# Editing a nanobody against the toxin RelE

The target is the addiction module toxin RelE from Methanobacteriaceae: MNNSFFLDFMYKIAFDPSFQTIMDKLKVKDPNGYNNVLSKIRQIAINLEFNPNHCKNLRAPLQNYKRVHVNKSFVIIFKVDTRNKLLIVYDYDHHNRVYKKSYD

The starting nanobody, numbered sequentially along its chain: QVQLQESGGGLVQAGGSLRLSCAASGNLGPYDAVGWYRQAPGKEREFVAGITSSGRTKYADSVKGRFTISRDNAKNTVYLQMNSLKPEDTAVYYCAVEPLIVSRGSSNLPYWGQGTQVTVSS

Co-folded model of the target and the binder:
């Protein structure tokens, strides 16, 4: 009895646990920055309905991840699972720190 | 958690109009999709109309041209304007919310309201 018409074309958003921790802290520290990050993630999910290749991939060794800039010098790191229509968000950090990390 | 309250149901003569409201409290964000479903006695619950966060709408064939779904994001409320009502529209109408942000490994089923009765007399 699962008759939602929106599941077939709508991308869903899932947060990695480490990203959830980042967002919990950001909500307290910088509420406007927090709202900008959420708004950007939602915009990406909507755009993926029409263009699954939206946003640039990172360079090796992170070439399976995508990024967007937000709040000036910060980036959001995510993956797109086109088969399951899922946007998985991994990180929000200053662009200088992002390329030194690894993600699962 | 999301809590949904439908209102605006009632008894109306055929050809009449009703406007249903679905007010959300708690965690409903402006990007969640919202739908209306209905269930008549002895029948399965069926889709009526839905609206996505991007403003895309869908309607069941049986209601196209007569029903209009809309949302007021500032009030966290979705409306179903029902015109030219027929006796076959008689049912309990349910509001449902499909979250955009999901927990990994959990069910992604819609959240359901309690329902509001619409009765259309001939």
């Amino acid at each position: 009895m699962n008759n939602s018409f929106f599941l077939d074309f709508m991308y869903k958003i899932a947060f990695d646990p480490s990203f959830q921790t980042i967002m919990d802290k950001l909500k307290v520290k910088d509420p406007n920055g927090y709202n900008n990050v959420l708004s950007k993630i939602r915009q990406i999910a909507i755009n993926l309905e029409f263009n699954p290749n939206h946003c640039k991939n990172l360079r090796a060794p992170l070439q399976n991840y995508k990024r967007v800039h937000v709040n000036k010098s910060f980036v959001i790191i995510f993956k797109v699972d086109t088969r399951n229509k899922l946007l998985i968000v991994y990180d929000y950090d200053h662009h200088n720190r992002v390329y030194k990390k690894s993600y699962d | 958690q999301v809590q949904l309250q439908e209102s605006g149901g009632g008894l109306v003569q055929a050809g009449g109009s009703l406007r249903l409201s679905c007010a959300a409290s708690g965690n409903l964000g402006p990007y969640d999709a919202v739908g209306w479903y209905r269930q008549a006695p002895g029948k399965e619950r069926e889709f009526v109309a839905g609206i996505t966060s991007s403003g895309r709408t869908k309607y069941a064939d049986s209601v196209k041209g007569r029903f209009t779904i809309s949302r007021d994001n500032a009030k966290n409320t979705v409306y179903l304007q029902m015109n030219s009502l027929k006796p076959e529209d008689t049912a309990v109408y349910y509001c449902a919310v499909e979250p955009l942000i999901v927990s990994r490994g959990s069910s992604n089923l819609p959240y359901w309201g309690q329902g509001t009765q619409v009765t259309v007399s001939s």

Nothing here was measured: all structures and effects on binding are computed predictions.

## Round 1: G29D

The binder's G29, in CDR1, has no lasting contact with the target. After G29D, the predicted affinity is higher, and this variant becomes the reference, the design on which further replacements are made. The aspartate forms a salt bridge with R42 on a target helix. Supplying a charge partner where glycine offers no side chain probably explains the gain.

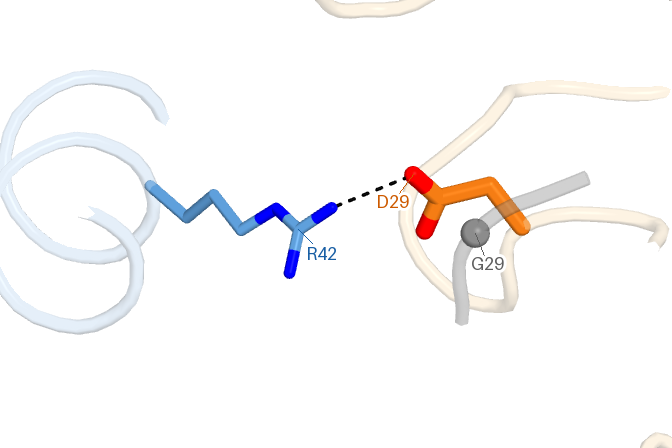
G29D beside target R42, with the old side chain in gray, the new one in orange and target residues in blue. The close-ups each come from a single predicted structure, whose polar contacts are dashed; the text goes by what most predictions agree on, which may be fewer bonds.

## Round 2: P30S/N108P

Neither P30 in CDR1 nor N108 in CDR3 steadily touches the target. Next to the reference, the P30S/N108P variant is predicted to bind worse, and it is dropped. S30 only grazes target R42, and P108 makes no contact. CDR1 gains backbone hydrogen bonds to R42 and a contact with target L38, but D29 loses its salt bridge and Y31 its packing against target R42 and I46. Proline 30 may help hold this loop in shape.

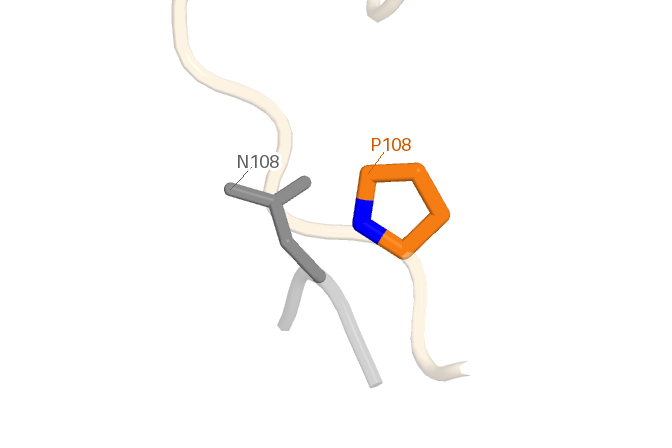
N108P, with the old binder laid onto the new pose and no target residue near enough to draw.

## Round 3: G35I/G50S/E98P

The binder's G35 and G50 both brush target F6, while E98 in CDR3 lies against target F5, F6 and K12 and hydrogen-bonds to the F6 backbone. G35I/G50S/E98P likely means much worse binding, so the reference stays. The variant cannot be placed reliably on the target. Side chains replacing the glycines could crowd F6, and proline removes a hydrogen-bonding group while constraining CDR3.

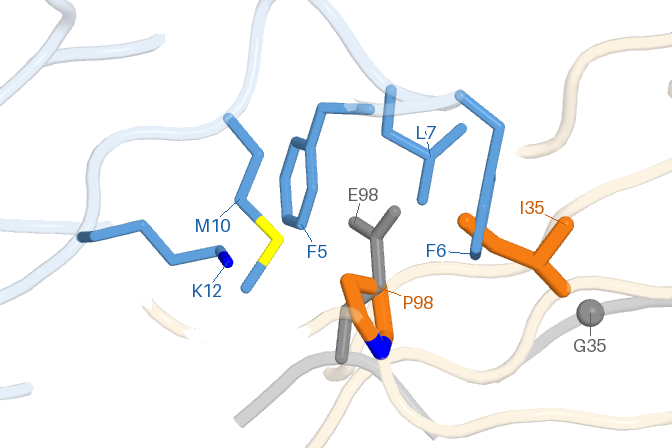
E98P and G35I laid onto the earlier pose, with target F5, F6, L7, M10 and K12.

## Round 4: L100M/S103R/R104L

In CDR3, L100 rests against target M10, I13 and R42 and pairs backbones with I13. S103 makes no contact, and R104 touches target A14 and forms a salt bridge with D16. Relative to the reference, L100M/S103R/R104L makes a better predicted binder, and all three are kept. M100 retains leucine's contacts and also reaches target A45, L104 keeps A14 without the salt bridge, and R103 stays free. Extra nonpolar packing may outweigh the lost charge pair, though no replacement is tested separately.

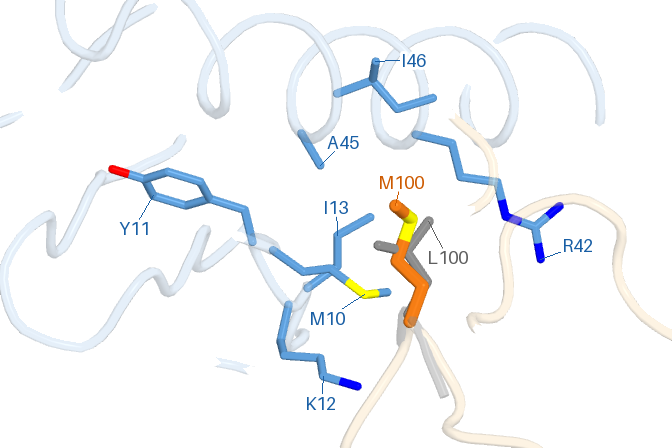
L100M among target M10, Y11, K12, I13, R42, A45 and I46.

## Round 5: S53W/E98P/L104D

S53 in CDR2 grazes target I46. The binder's E98 contacts target F5 and L7 and forms a salt bridge with K12, while L104 covers target A14. With S53W/E98P/L104D, the binder is expected to bind far less strongly, and the variant is discarded. No dependable complex emerges. E98P, shared with round 3, is a suspect, but tryptophan's bulk or an aspartate near target D16 could also be responsible.

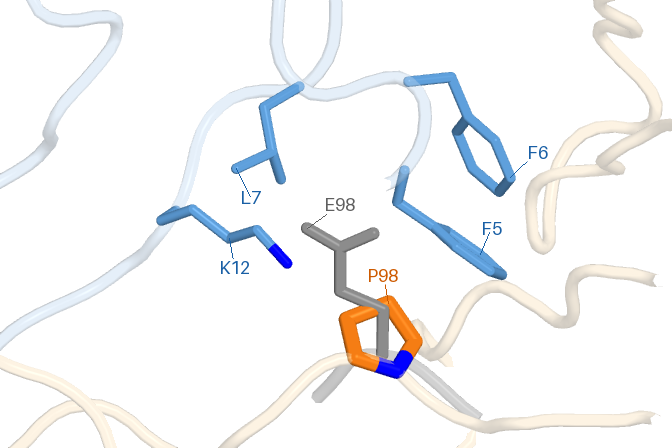
E98P laid onto the earlier pose, with target F5, F6, L7 and K12.

## Round 6: L109Y

L109 in CDR3 has no steady partner on the target. After L109Y, the predicted affinity is about the same, so the reference keeps leucine. The tyrosine skims target N2, S4 and F5, apparently too lightly to matter.

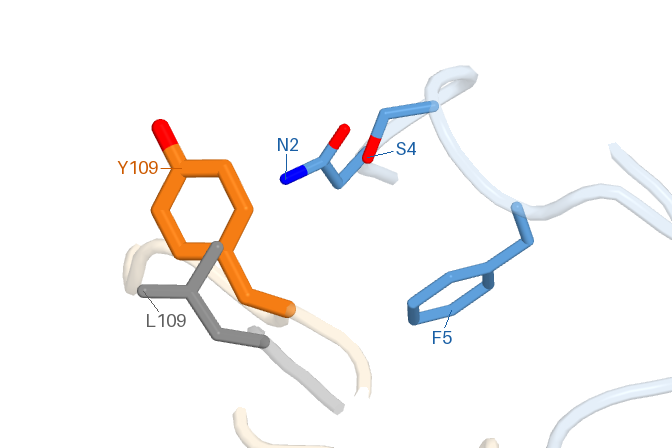
L109Y near target N2, S4 and F5.

## Round 7: V102I

The binder's V102 lies against target K12 and shares backbone hydrogen bonding with target I13. Next to the reference, the V102I variant is predicted to bind about equally well, and it is not adopted. Isoleucine preserves both interactions. Both residues are β-branched and suit an extended strand, and the extra carbon finds no new partner.

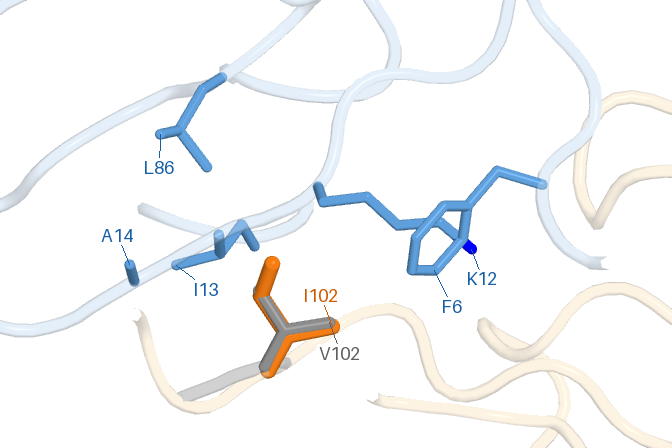
V102I with target F6, K12, I13, A14 and L86.

## Round 8: Y31A/T52N/S54D/L104Y

The binder's Y31 leans on target R42 and I46, T52 on F9 and M10, and L104 on A14. Its S54 hydrogen-bonds to target E49 and touches F50. For Y31A/T52N/S54D/L104Y, the likely result is much worse binding, and none is retained. A31 loses I46, N52 loses M10, and Y104 trades A14 for target F15 and P17. D54 puts a negative charge beside E49 where there was a hydrogen bond. Repulsion and lost packing plausibly add up.

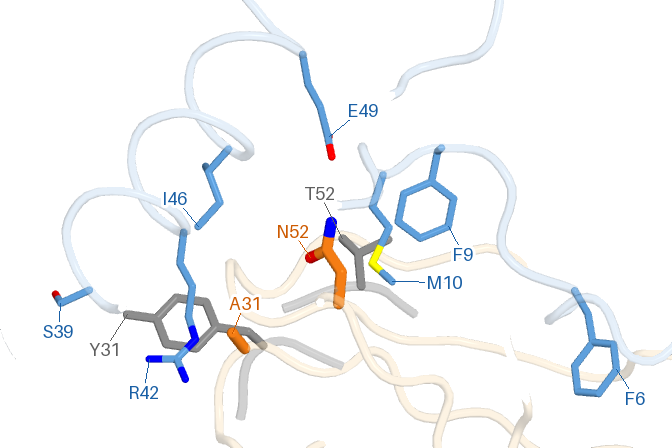
T52N and Y31A with target F6, F9, M10, S39, R42, I46 and E49.

## Round 9: A33D/R56Q/P99L

The binder's A33 sits against target M10, and P99 makes a backbone hydrogen bond to target K12. R56 in CDR2 contacts target F9 and F50 and forms a salt bridge with E49. Relative to the reference, A33D/R56Q/P99L makes a far poorer predicted binder and is set aside. Its position on the target is uncertain. Possible causes are a charge pressed against methionine, the removal of E49's charge partner and a looser CDR3.

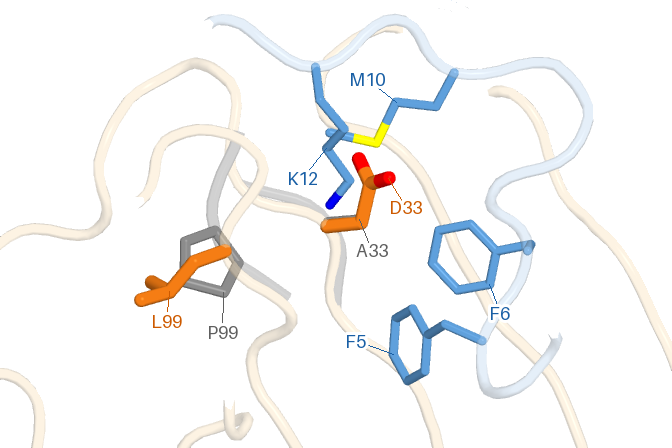
A33D and P99L laid onto the earlier pose, with target F5, F6, M10 and K12.

## Round 10: I51V/S53D

In CDR2, I51 makes no target contact and S53 lightly touches target I46. If the binder carries I51V/S53D, it is expected to bind less strongly, so the reference stands. The new residues behave much like the old, although neighboring S54 loses target F50. The contacts explain little, but aspartate may be unwelcome near nonpolar I46 and acidic E49.

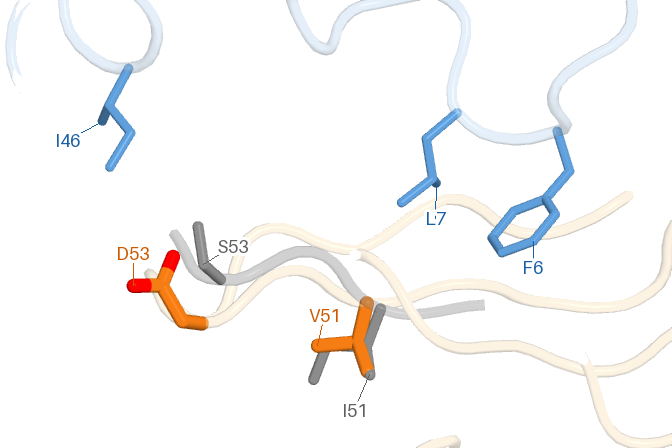
S53D and I51V with target F6, L7 and I46.

## Round 11: D29Y/G50Y/R56W/M100W

The binder's D29 and R56 form salt bridges with target R42 and E49, respectively. G50 has no steady contact, and M100 nestles among target M10, I13, R42 and A45. After D29Y/G50Y/R56W/M100W, the predicted affinity is far lower, and the variant is abandoned. No trustworthy binding arrangement is found. These replacements remove both charge pairs and add large rings where there may be little room.

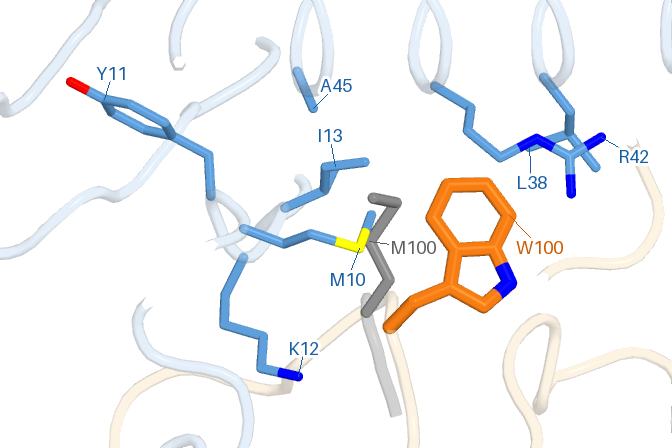
M100W with target M10, Y11, K12, I13, L38, R42 and A45.

## Round 12: V34M/T57A/S106H/L109Y

None of the binder's V34, T57, S106 and L109 steadily contacts the target. Next to the reference, the V34M/T57A/S106H/L109Y variant is predicted to bind better, and it takes over. Y109 settles against target S4, M34 grazes F6, H106 grazes N2, and A57 stays clear. The binder's V102 gains target F5, while S54 and R56 lose F50. A closer fit to the target's N-terminal loop may help, but L109Y alone made little difference in round 6.

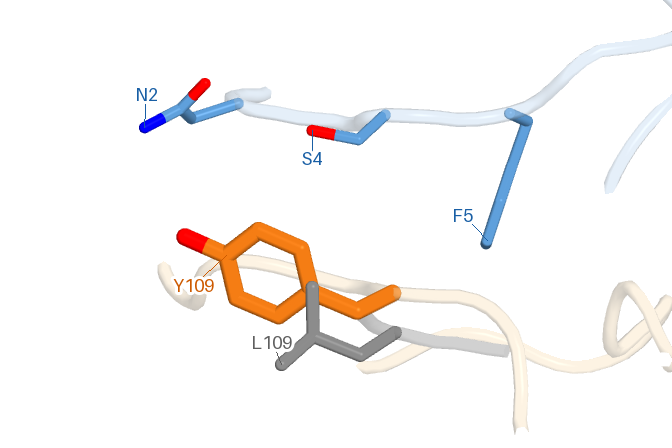
L109Y with target N2, S4 and F5.

## Round 13: A57T

A57 in CDR2 makes no target contact, and A57T restores the starting residue. The likely result is no real change in binding, so alanine stays. Threonine merely brushes target F9. This suggests that the gain in round 12 owes little to position 57.

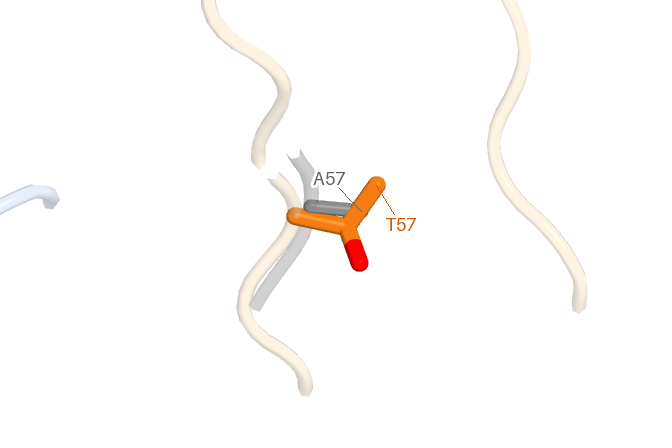
A57T, with no target residue near enough to draw.

## Round 14: D29E/G50Y/K58R/I101L

The binder's D29 pairs with target R42, G50 skims F6 and L7, and I101 rests on I13 and F15. Its K58 lies along target L7 and F9 and forms a salt bridge with D8. Relative to the reference, D29E/G50Y/K58R/I101L makes a much poorer predicted binder and is rejected.

E29 and L101 preserve their predecessors' contacts, but R58 keeps only F9. Y50 presses against target F6 and F9, the binder shifts, and E98 loses its hydrogen bonds to the target backbone at F6 and L7. The tyrosine may be wedging the surfaces apart, and arginine's charge evidently does not guarantee lysine's salt bridge.

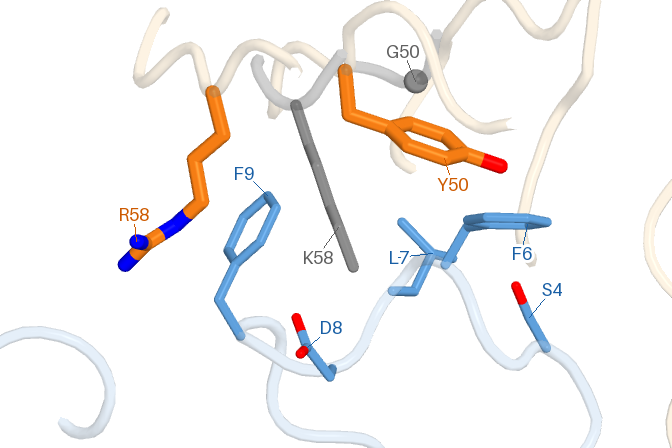
K58R and G50Y with target S4, F6, L7, D8 and F9.

## Round 15: P110A

P110 in CDR3 rests against target F5. With P110A, the binder is expected to bind about as strongly, and the reference keeps proline. Alanine only just reaches F5, so this packing seems to contribute little.

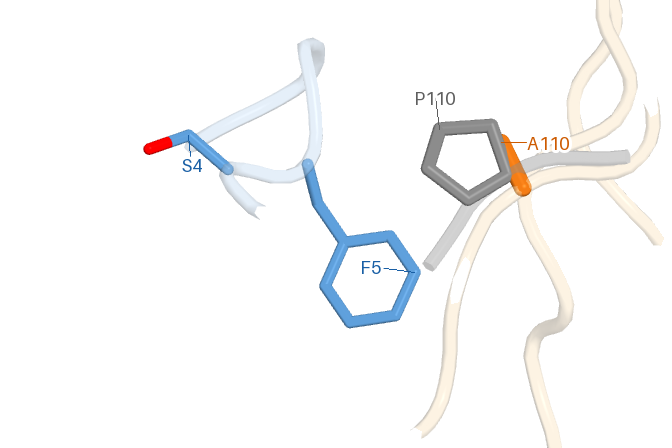
P110A beside target S4 and F5.

## Round 16: L28I/P30S/H106S

L28 and P30 in CDR1 have no steady target contacts, and H106 in CDR3 grazes target N2. After L28I/P30S/H106S, the predicted affinity is lower, and the reference is unchanged. None of the new residues holds a contact. The binder's V102 and N108 lose target F5, although Y37 gains it. P30S also appears in round 2, which again suggests a role in loop shape, but the loss of histidine could matter too.

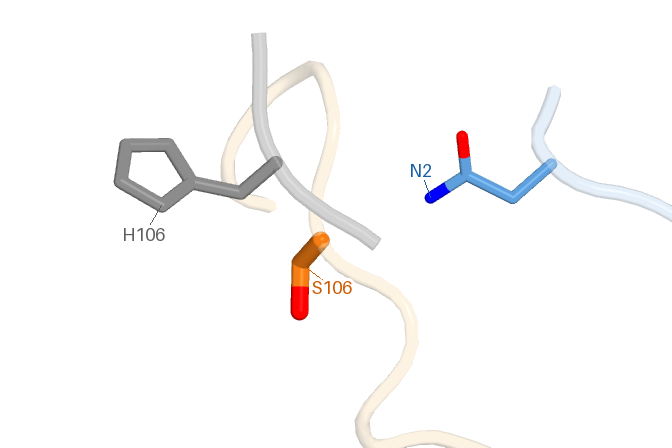
H106S near target N2.

## Round 17: D29S/M100L/P110A

The binder's D29 forms its salt bridge with target R42, M100 contacts and pairs backbones with I13, and P110 touches F5. Next to the reference, the D29S/M100L/P110A variant is predicted to bind worse, so it goes no further. S29 scarcely reaches R42, A110 makes no contact, and E98 loses hydrogen bonds to the target backbone. L100 keeps I13 and adds target M10 and R42. Given rounds 1 and 15, the missing salt bridge is the likeliest cause.

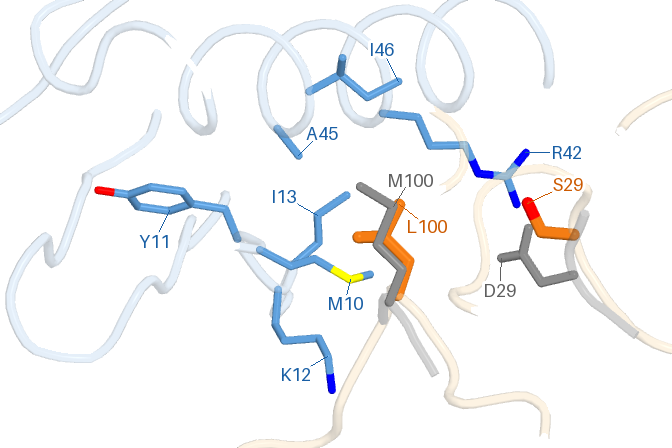
M100L and D29S with target M10, Y11, K12, I13, R42, A45 and I46.

## Round 18: N108P/P110A

In this reference, N108 hydrogen-bonds with target N2, N3 and S4, and both N108 and P110 touch target F5. N108P/P110A likely means better binding, and it becomes the reference. Neither new residue contacts the target. Instead the binder shifts: P30 meets target R42, and Y31 gains target M10 and a hydrogen bond to the Y11 backbone, while A33 and E98 give up contacts.

Since P110A alone changes little, N108P or the combination appears responsible, perhaps by reshaping CDR3 so that CDR1 seats better. N108P accompanies a loss in round 2, but there it comes with P30S in an earlier design.

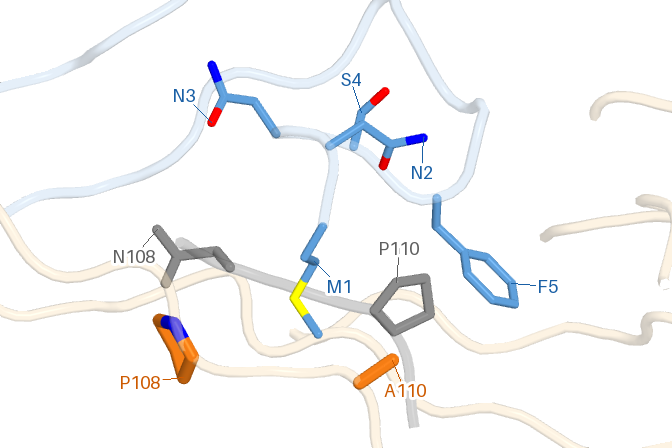
N108P and P110A with target M1, N2, N3, S4 and F5.

## Round 19: G50R/L104A/Y109R

The binder's G50 brushes target L7, and Y109 has no steady contact. L104 lies against target A14, D16 and I88 and pairs backbones with F15. Relative to the reference, G50R/L104A/Y109R makes a far poorer predicted binder and is not kept. The complex cannot be modelled with any certainty. Arginine may not fit at position 50, and alanine would cover much less of the target's strands than leucine does.

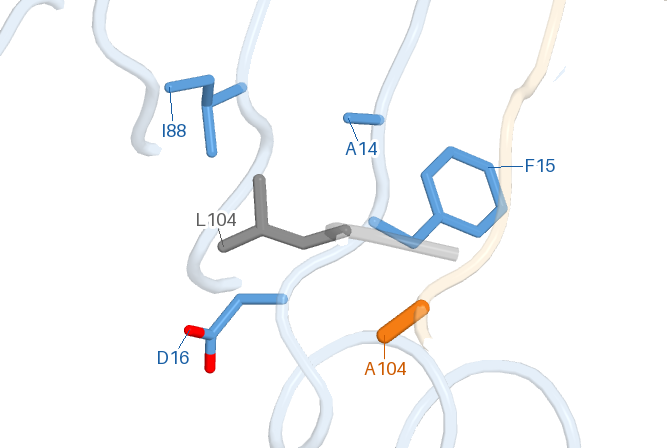
L104A laid onto the earlier pose, with target A14, F15, D16 and I88.

## The resulting design

The best design is that of round 18, which carries G29D/V34M/T57A/L100M/S103R/R104L/S106H/N108P/L109Y/P110A. It is predicted to bind far better than the starting nanobody, with a confidently modelled interface.

Its sequence: QVQLQESGGGLVQAGGSLRLSCAASGNLDPYDAMGWYRQAPGKEREFVAGITSSGRAKYADSVKGRFTISRDNAKNTVYLQMNSLKPEDTAVYYCAVEPMIVRLGHSPYAYWGQGTQVTVSS

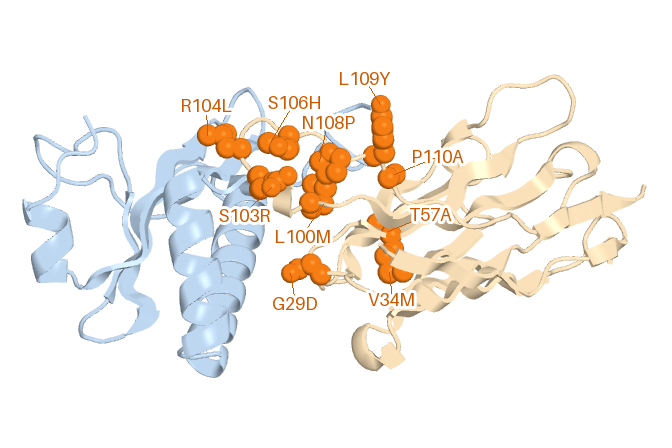
The final complex, with the target in pale blue, the binder in pale orange and side chains that differ from the start as orange spheres.

## What this target wants from a binder

The predictions favor a CDR3 that runs alongside the target's K12 to F15 strand, pairing backbones through binder positions 100, 102 and 104. Medium-sized nonpolar side chains suit this stretch: methionine at 100, isoleucine at 101, valine or isoleucine at 102, and leucine at 104, reaching target A14 and I88.

They also favor complementary charges, with binder D29 facing target R42, R56 facing E49, and K58 facing D8. D29 has the clearest support because it is tested alone. Between these charges, the binder's Y31 spans target M10, Y11, I13 and the R42 to I46 helix surface. T52 covers target F9 and M10, and the framework aromatics Y37 and F47 meet target F6. Prolines at binder positions 30 and 108 may help by shaping their loops.

The predictions discourage proline at binder position 98, any side chain in place of G50, aspartate at 33, 53 or 54, and the loss of the Y31 ring or the salt bridges. These warnings come from combined replacements, so each is tentative. Single replacements at the lightly engaged positions 57, 109 and 110 make little predicted difference.